Nanobody changes at a helix and strand site on a DUF1330 protein

A glutamine stands among the largely nonpolar side chains of a helix in the target, a DUF1330 domain-containing protein from Roseobacteraceae. This helix, nearby strands and a short loop form the site for a nanobody binder.

Target sequence: MSTQTPVFLVASLQVEDMGSFQAGYVAPLKVINDRHGVEAIVATPQLTALEGELKANVMAVLRFPSQVALDAWYADPDYLPLIEARQAATDQSVSTLVALTPMA

Starting nanobody: QVQLVESGGGLVQPGRSLRLSCAASGYTFSNHLLAWYRQAPGKQRELVASINSDGSTNYADSVKGRFTISRDNGKNTVYLQMNSLKPEDTAVYYCNVDFWAYWGQGTQVTVSS

Modelled complex:
């Protein structure tokens, strides 16, 4: 398997304070995503459940160029305050960030 | 292809008004979260205002009472009415759809005497 296999992060968030989420997380995240080569495939509050109970009101799929890039992104010192802002604006009992490694 | 076309920026004196517009092509705004962000030189991009599909709005504290975001789904356009402009409002203003999905190229607003 190539060490350059892209990795996808799926965010499933129940955002309780949209203004705080946008101001404290969405706005400052762009520069950090650019730094680590992150591509936002989709990020949207427009969700339609086809089956099951939807416990999120925002979902995003972010593509990272590698697992190393995802690890560096999550550990970026500039990202730490954004983690706090995201968690403060969301219901942590149902919100998740999940890394997916596709088959090469 | 999605394109966001911003207009209405310019140089104005303090206390004056401007109205920014952002029209989309290749994309329909009607069920989406629309926002204006701004970025001054050397500063982080910050939320100015947002309007969700249900009409609910959010404003930065620094612009409350002076700026109004609105949408016209029939014209596929989002607006930012900026009244009582101050020098600290000087920035490039960016139109945005659904968080990080789509961004405009930005329009410069400069408030100085």
């Amino acid at each position: 398997m190539s060490t350059q296999t892209p990795v996808f992060l799926v965010a499933s968030l129940q955002v309780e304070d949209m203004g705080s989420f946008q101001a404290g997380y969405v706005a400052p995240l762009k520069v950090i995503n650019d730094r680590h080569g992150v591509e936002a495939i989709v990020a949207t509050p427009q969700l339609t459940a086809l089956e099951g109970e939807l416990k999120a009101n925002v979902m995003a799929v972010l593509r990272f160029p590698s697992q190393v890039a995802l690890d560096a992104w999550y550990a970026d010192p500039d990202y730490l305050p954004l983690i706090e802002a995201r968690q403060a604006a969301t219901d942590q009992s149902v919100s998740t960030l999940v890394a997916l490694t596709p088959m090469a | 292809q999605v394109q966001l076309v911003e207009s209405g920026g310019g140089l104005v004196q303090p206390g004056r008004s401007l109205r920014l517009s952002c029209a989309a092509s290749g994309y329909t705004f009607s069920n989406h979260l629309l926002a204006w962000y701004r970025q001054a030189p050397g500063k982080q991009r910050e939320l100015v205002a947002s309007i969700n599909s249900d009409g609910s709005t959010n404003y930065a504290d620094s612009v409350k009472g002076r700026f109004t975001i609105s949408r016209d789904n029939g014209k596929n356009t989002v607006y930012l009415q900026m009244n009582s402009l101050k020098p600290e409002d000087t920035a490039v203003y960016y139109c945005n759809v659904d968080f990080w999905a789509y961004w405009g190229q930005g329009t410069q607003v400069t408030v100085s005497s």

All structures and outcomes here are computed, not measured, and real binding may differ. Numbering is sequential along each chain and follows no antibody scheme.

The target's glutamine is Q22, in the helical stretch from M18 to K30. Its strands contribute A40 to T44, V58, A60 and L62, and its loop P45 and Q46. Each mutant is built on the running best, initially the starting nanobody, and compared with it.

1. N31D/A101G on the binder sends predicted binding sharply down. In the starting design, N31 in CDR1 hydrogen-bonds to the backbone of target Q46, and A101 in CDR3 grazes target A43. The mutant has no reliable pose, so the added charge and the flexibility of glycine remain unseparated as possible causes.

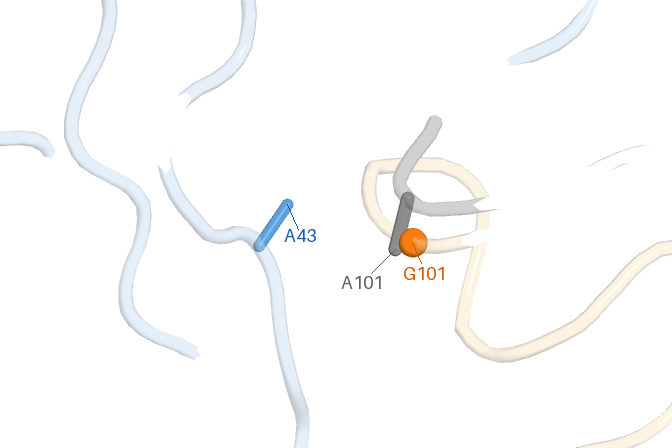
A101G beside target A43, overlaid on the earlier pose, with the old side chain gray, the new one orange and target residues blue. Here and below, any dashes link polar atoms that lie close in one sampled model; a bond that most other predictions lack is treated as absent in the text.

2. Within the binder, the S50Q/W100N change greatly decreases predicted affinity. S50 in CDR2 hydrogen-bonds to target Q22, while W100 in CDR3 lies against target Y25, V26, L29 and A43 and bonds to the V26 backbone. No dependable pose emerges. A small polar asparagine probably covers this nonpolar patch poorly, though the longer Q50 may also interfere.

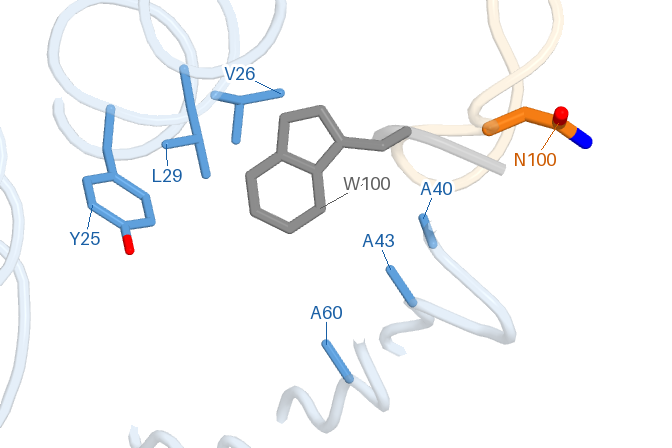
W100N overlaid on the earlier pose, near target Y25, V26, L29 and A43.

3. H32Q/D98N produces tighter predicted binding and becomes the running best. Binder position 32, in CDR1, only brushes target Q46 with either residue. In CDR3, N98 still rests on target T44 and P45 but lacks the aspartate's hydrogen bond to T44. The contacts do not explain the gain, although a neutral amide may be easier to bury than a charge.

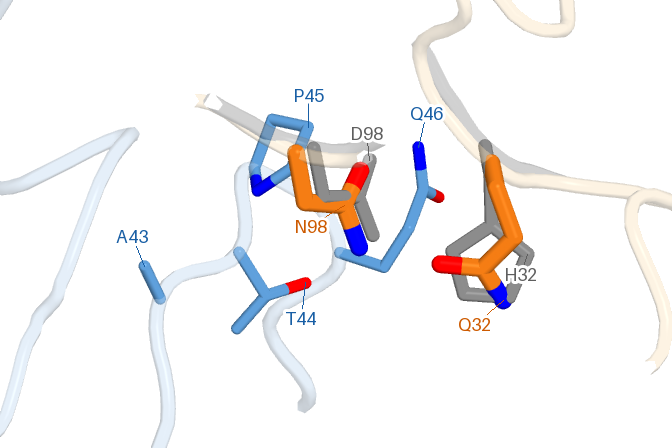
D98N/H32Q with target A43, T44, P45 and Q46.

4. Mutant L33E/N58K/F99L shows a large loss in predicted affinity. Binder L33 in CDR1 sits on target P45, and N58 in CDR2 on target G19. F99 in CDR3 lies between target helix and strands, touching residues including M18, F21, V26 and V58. With two new charges and that ring gone, the model cannot place the binder with confidence, and no single change can be blamed.

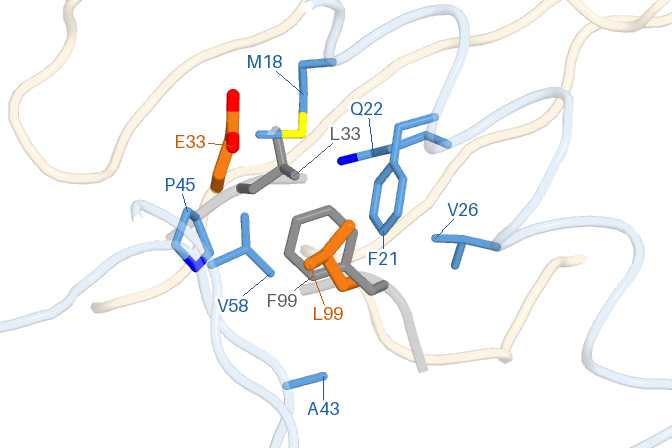
F99L/L33E with target M18, F21, Q22, V26, P45 and V58.

5. With L33N/S50E, predicted binding falls steeply, and the pose is again uncertain. Asparagine replaces the leucine on target P45, and glutamate replaces the serine bonded to target Q22. Either lost nonpolar contact or a long, charged side chain in the serine's space could be responsible.

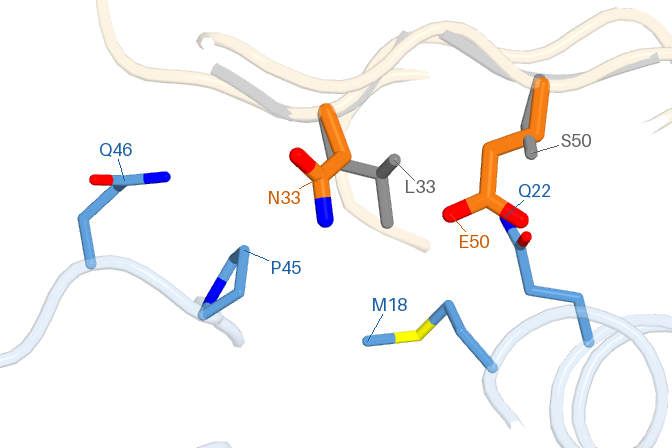
L33N/S50E overlaid on the earlier pose, near target M18, Q22, P45 and Q46.

6. The L33Y change alone greatly reduces expected affinity. Leucine rests on target P45, whereas the tyrosine mutant has no trustworthy pose. Aromatic rings often stack well on proline, so the tyrosine's polar hydroxyl or its extra length may be the obstacle.

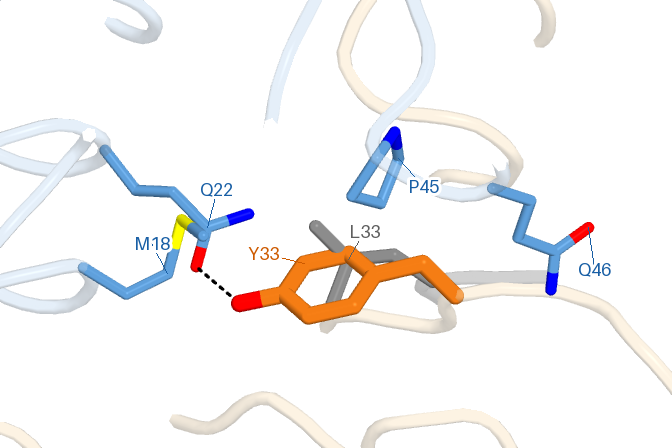
L33Y with target M18, Q22, P45 and Q46.

7. N58R yields much looser modelled binding. The arginine meets target M18 where asparagine met G19, and binder W100 adds contacts with target A43 and A60. These contacts do not account for the loss, but a positive charge beside methionine and glycine has no obvious partner.

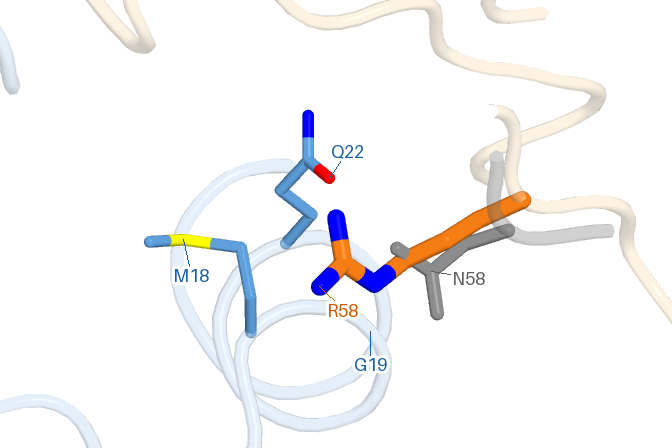
N58R with target M18, G19 and Q22.

8. Mutant A101L gains predicted affinity and is carried forward. Alanine scarcely reaches target A40 and A43, while leucine settles against A40 and V42, and binder W100 picks up target A60. The longer nonpolar side chain appears to cover strand surface that alanine leaves open.

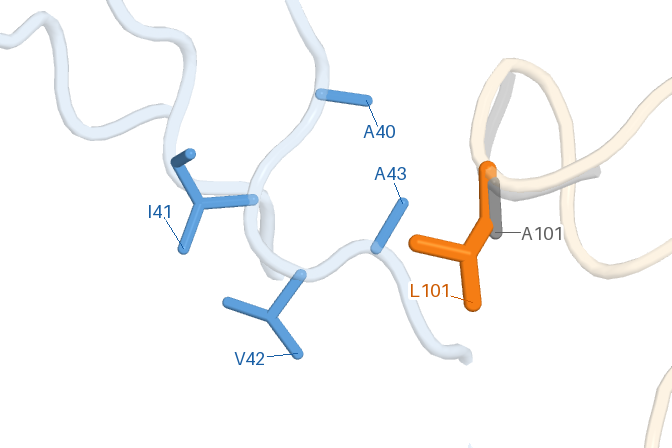
A101L with target A40, I41, V42 and A43.

9. N98D takes predicted binding down. In the running best, N98 contacts target A43 and T44 and hydrogen-bonds to the A43 backbone. Aspartate keeps only the T44 contact, and a new contact between binder N31 and target Q46 does not compensate. Asparagine can donate a hydrogen bond to a backbone carbonyl and aspartate cannot, which plausibly explains the preference.

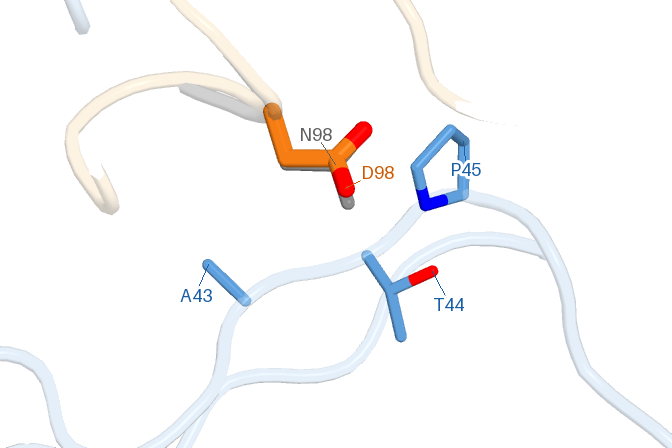
N98D with target A43, T44 and P45.

10. The S53N/F99Y/L101I change markedly decreases computed affinity and leaves the pose unresolved. It alters binder S53, a CDR2 residue hydrogen-bonded to target Q46, and reshapes the side chain on target A40 and V42. It also adds a hydroxyl to the ring beside target M18, F21 and V58. Burying that hydroxyl could be costly, but its effect is not isolated.

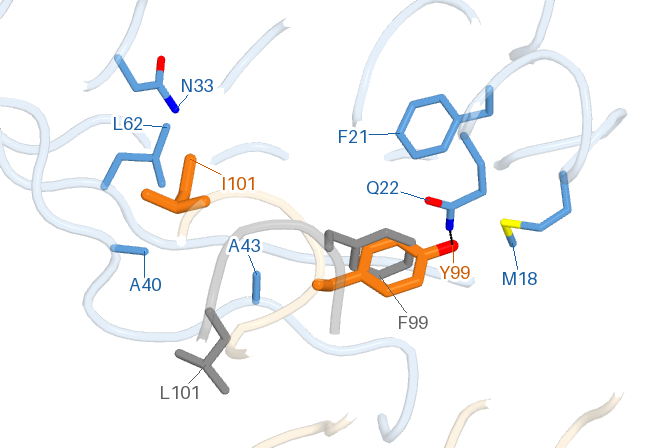
F99Y/L101I with target residues including M18, F21, Q22, A40 and A43.

11. S50L/F99K produces far looser predicted binding, with no credible pose. Leucine cannot reproduce the serine's hydrogen bond to target Q22, and lysine brings a charge to the mostly nonpolar pocket that holds binder F99. Either could destabilize the interface.

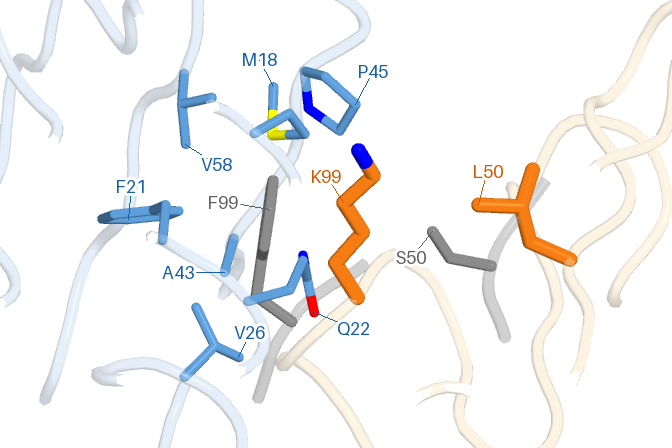
F99K/S50L with target M18, F21, Q22, V26, P45 and V58.

12. Mutant L33F loses predicted affinity. The ring keeps leucine's contact with target P45 and extends to M18 and Q22. Binder framework residue Y37 gains a hydrogen bond to Q22, and W100 reaches target L62. However, F99 loses target Q22 and T44, and W100 loses target L29, suggesting that the ring gains its contacts at the expense of CDR3.

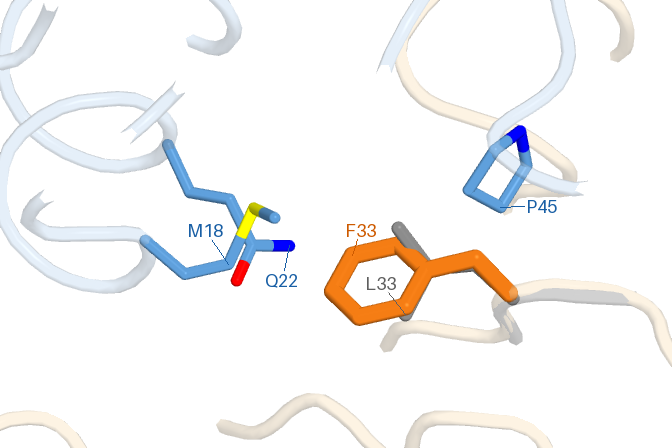
L33F with target M18, Q22 and P45.

13. F99R/W100R drives predicted binding far down. The two CDR3 rings cover target residues including M18, F21, Y25, V26 and L29, and with arginines in their place no convincing pose is found. Adjacent positive charges are probably ill suited to so hydrophobic a surface.

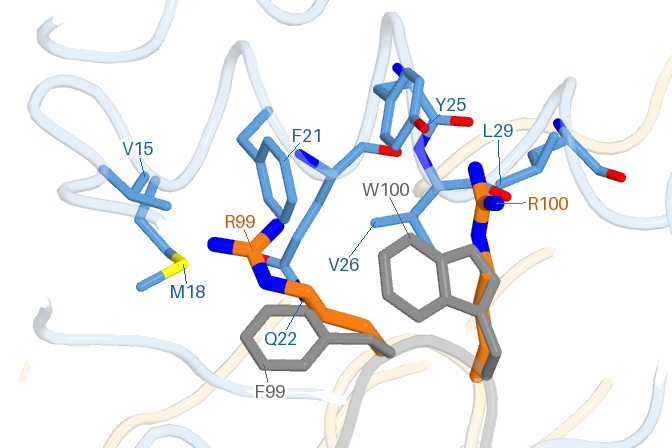
F99R/W100R overlaid on the earlier pose, near target M18, F21, Y25, V26 and L29.

14. The L33F/N58I/W100F change increases predicted affinity, giving a new running best. F33 again spans target M18, Q22 and P45, and I58 adds M18 to the G19 contact. F100 keeps the tryptophan's partners, target F21, Y25, V26, L29 and A60, and adds A43.

Elsewhere, binder Y37 bonds to target Q22 and touches V26, F99 loses target T44, and binder R45 no longer lies near the like-charged target K30. Since L33F alone is unfavorable, the gain seems to need one or both accompanying changes, perhaps because the smaller F100 lets the rings fit together.

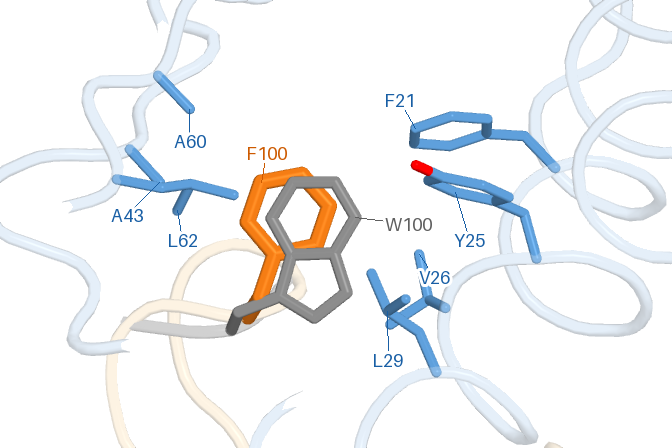
W100F with target F21, Y25, V26, L29, A43 and A60.

15. N52R results in looser predicted binding. The CDR2 asparagine only skims target Q46, and arginine makes no persistent contact with the target. So small a difference in contacts leaves the decline unexplained.

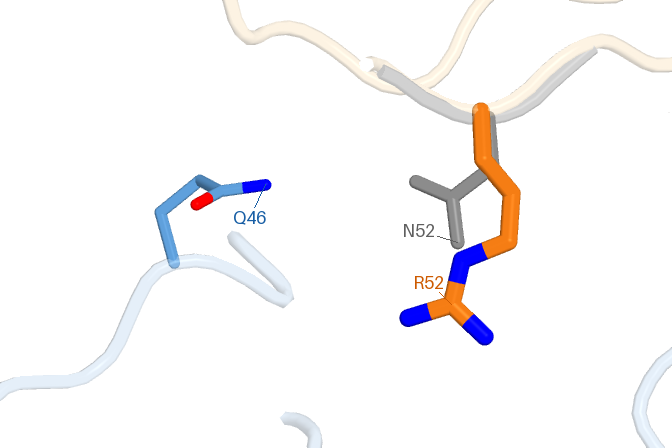
N52R with target Q46.

16. Mutant I58N/N98D/F99L shows a large drop in predicted affinity. N58 loses target M18 and hardly touches G19, D98 lacks the bond to the target A43 backbone, and L99 retains only V26 and V58 of the ring's target partners. Binder Y37 also leaves V26. New contacts, including a hydrogen bond from binder N52 to target Q46, evidently cannot offset the thinner packing at all three positions.

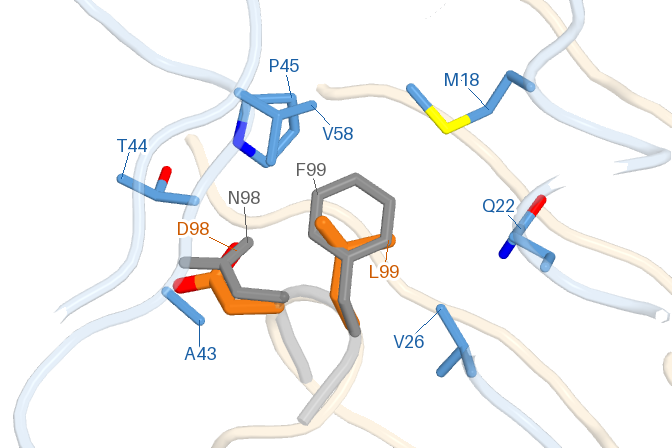
F99L/N98D with target M18, Q22, V26, A43, T44 and V58.

17. L101I moves predicted binding sharply down. Isoleucine keeps target A40 and V42 and adds A43, but binder N98 loses its packing against A43 and T44, and F99 loses target Q22. Branching next to the backbone may displace the neighboring CDR3 residues, even though the side chain is the same size.

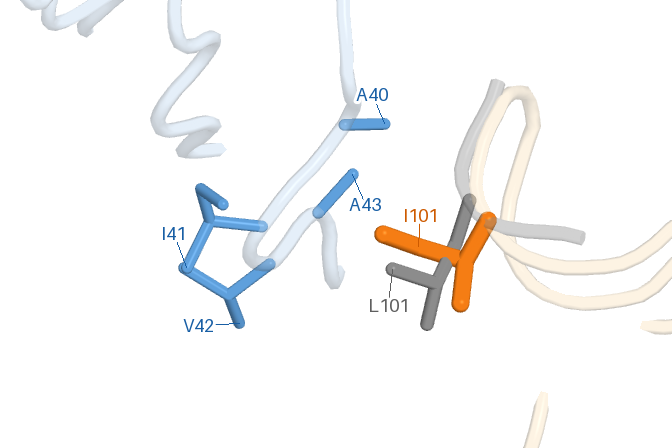
L101I with target A40, I41, V42 and A43.

18. The F33L/F100W/L101A change decreases expected affinity. L33 loses target M18 and only grazes Q22 and P45, W100 trades target L29 for L62, and A101 withdraws from target V42. Binder Y37 loses its bond to Q22, and binder R45 returns to the vicinity of target K30. Reduced packing and renewed repulsion may both contribute.

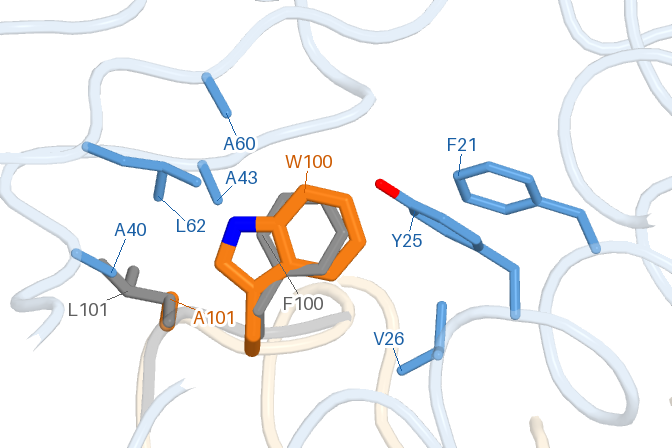
F100W/L101A with target F21, Y25, V26, A40, A43, A60 and L62.

The best design overall is mutant 14, which carries H32Q/L33F/N58I/D98N/W100F/A101L. Its modelled interface is confident, and it is predicted to bind far better than the starting nanobody.

Final nanobody: QVQLVESGGGLVQPGRSLRLSCAASGYTFSNQFLAWYRQAPGKQRELVASINSDGSTIYADSVKGRFTISRDNGKNTVYLQMNSLKPEDTAVYYCNVNFFLYWGQGTQVTVSS

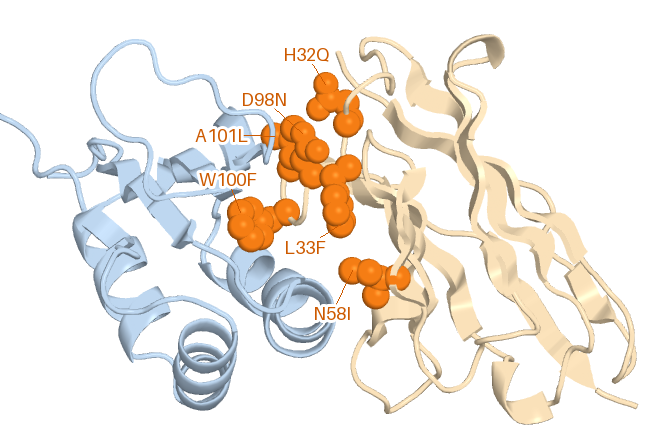
The final complex, with the target pale blue, the binder pale orange and side chains that differ from the start as orange spheres.

Against this target, the predictions favor a closely fitted, largely nonpolar CDR3. Binder F99 occupies the pocket around target M18, F21, V26 and V58, and every mutant replacing it fares much worse, though always alongside other changes. Position 100 suits an aromatic ring against target Y25, V26 and L29. Position 101 prefers leucine to alanine or isoleucine on target A40 and V42, and position 98 prefers a neutral asparagine that can bond to the target A43 backbone.

Around this core, binder F33 and I58 are favored in combination with F100, covering target M18, G19 and P45. The final model also retains hydrogen bonds from binder Y37 and S50 to target Q22, and from N31 and S53 to target Q46. The predictions argue against new charges at these contact positions, tyrosine at binder position 33, and added bulk that gains contacts while loosening those of CDR3.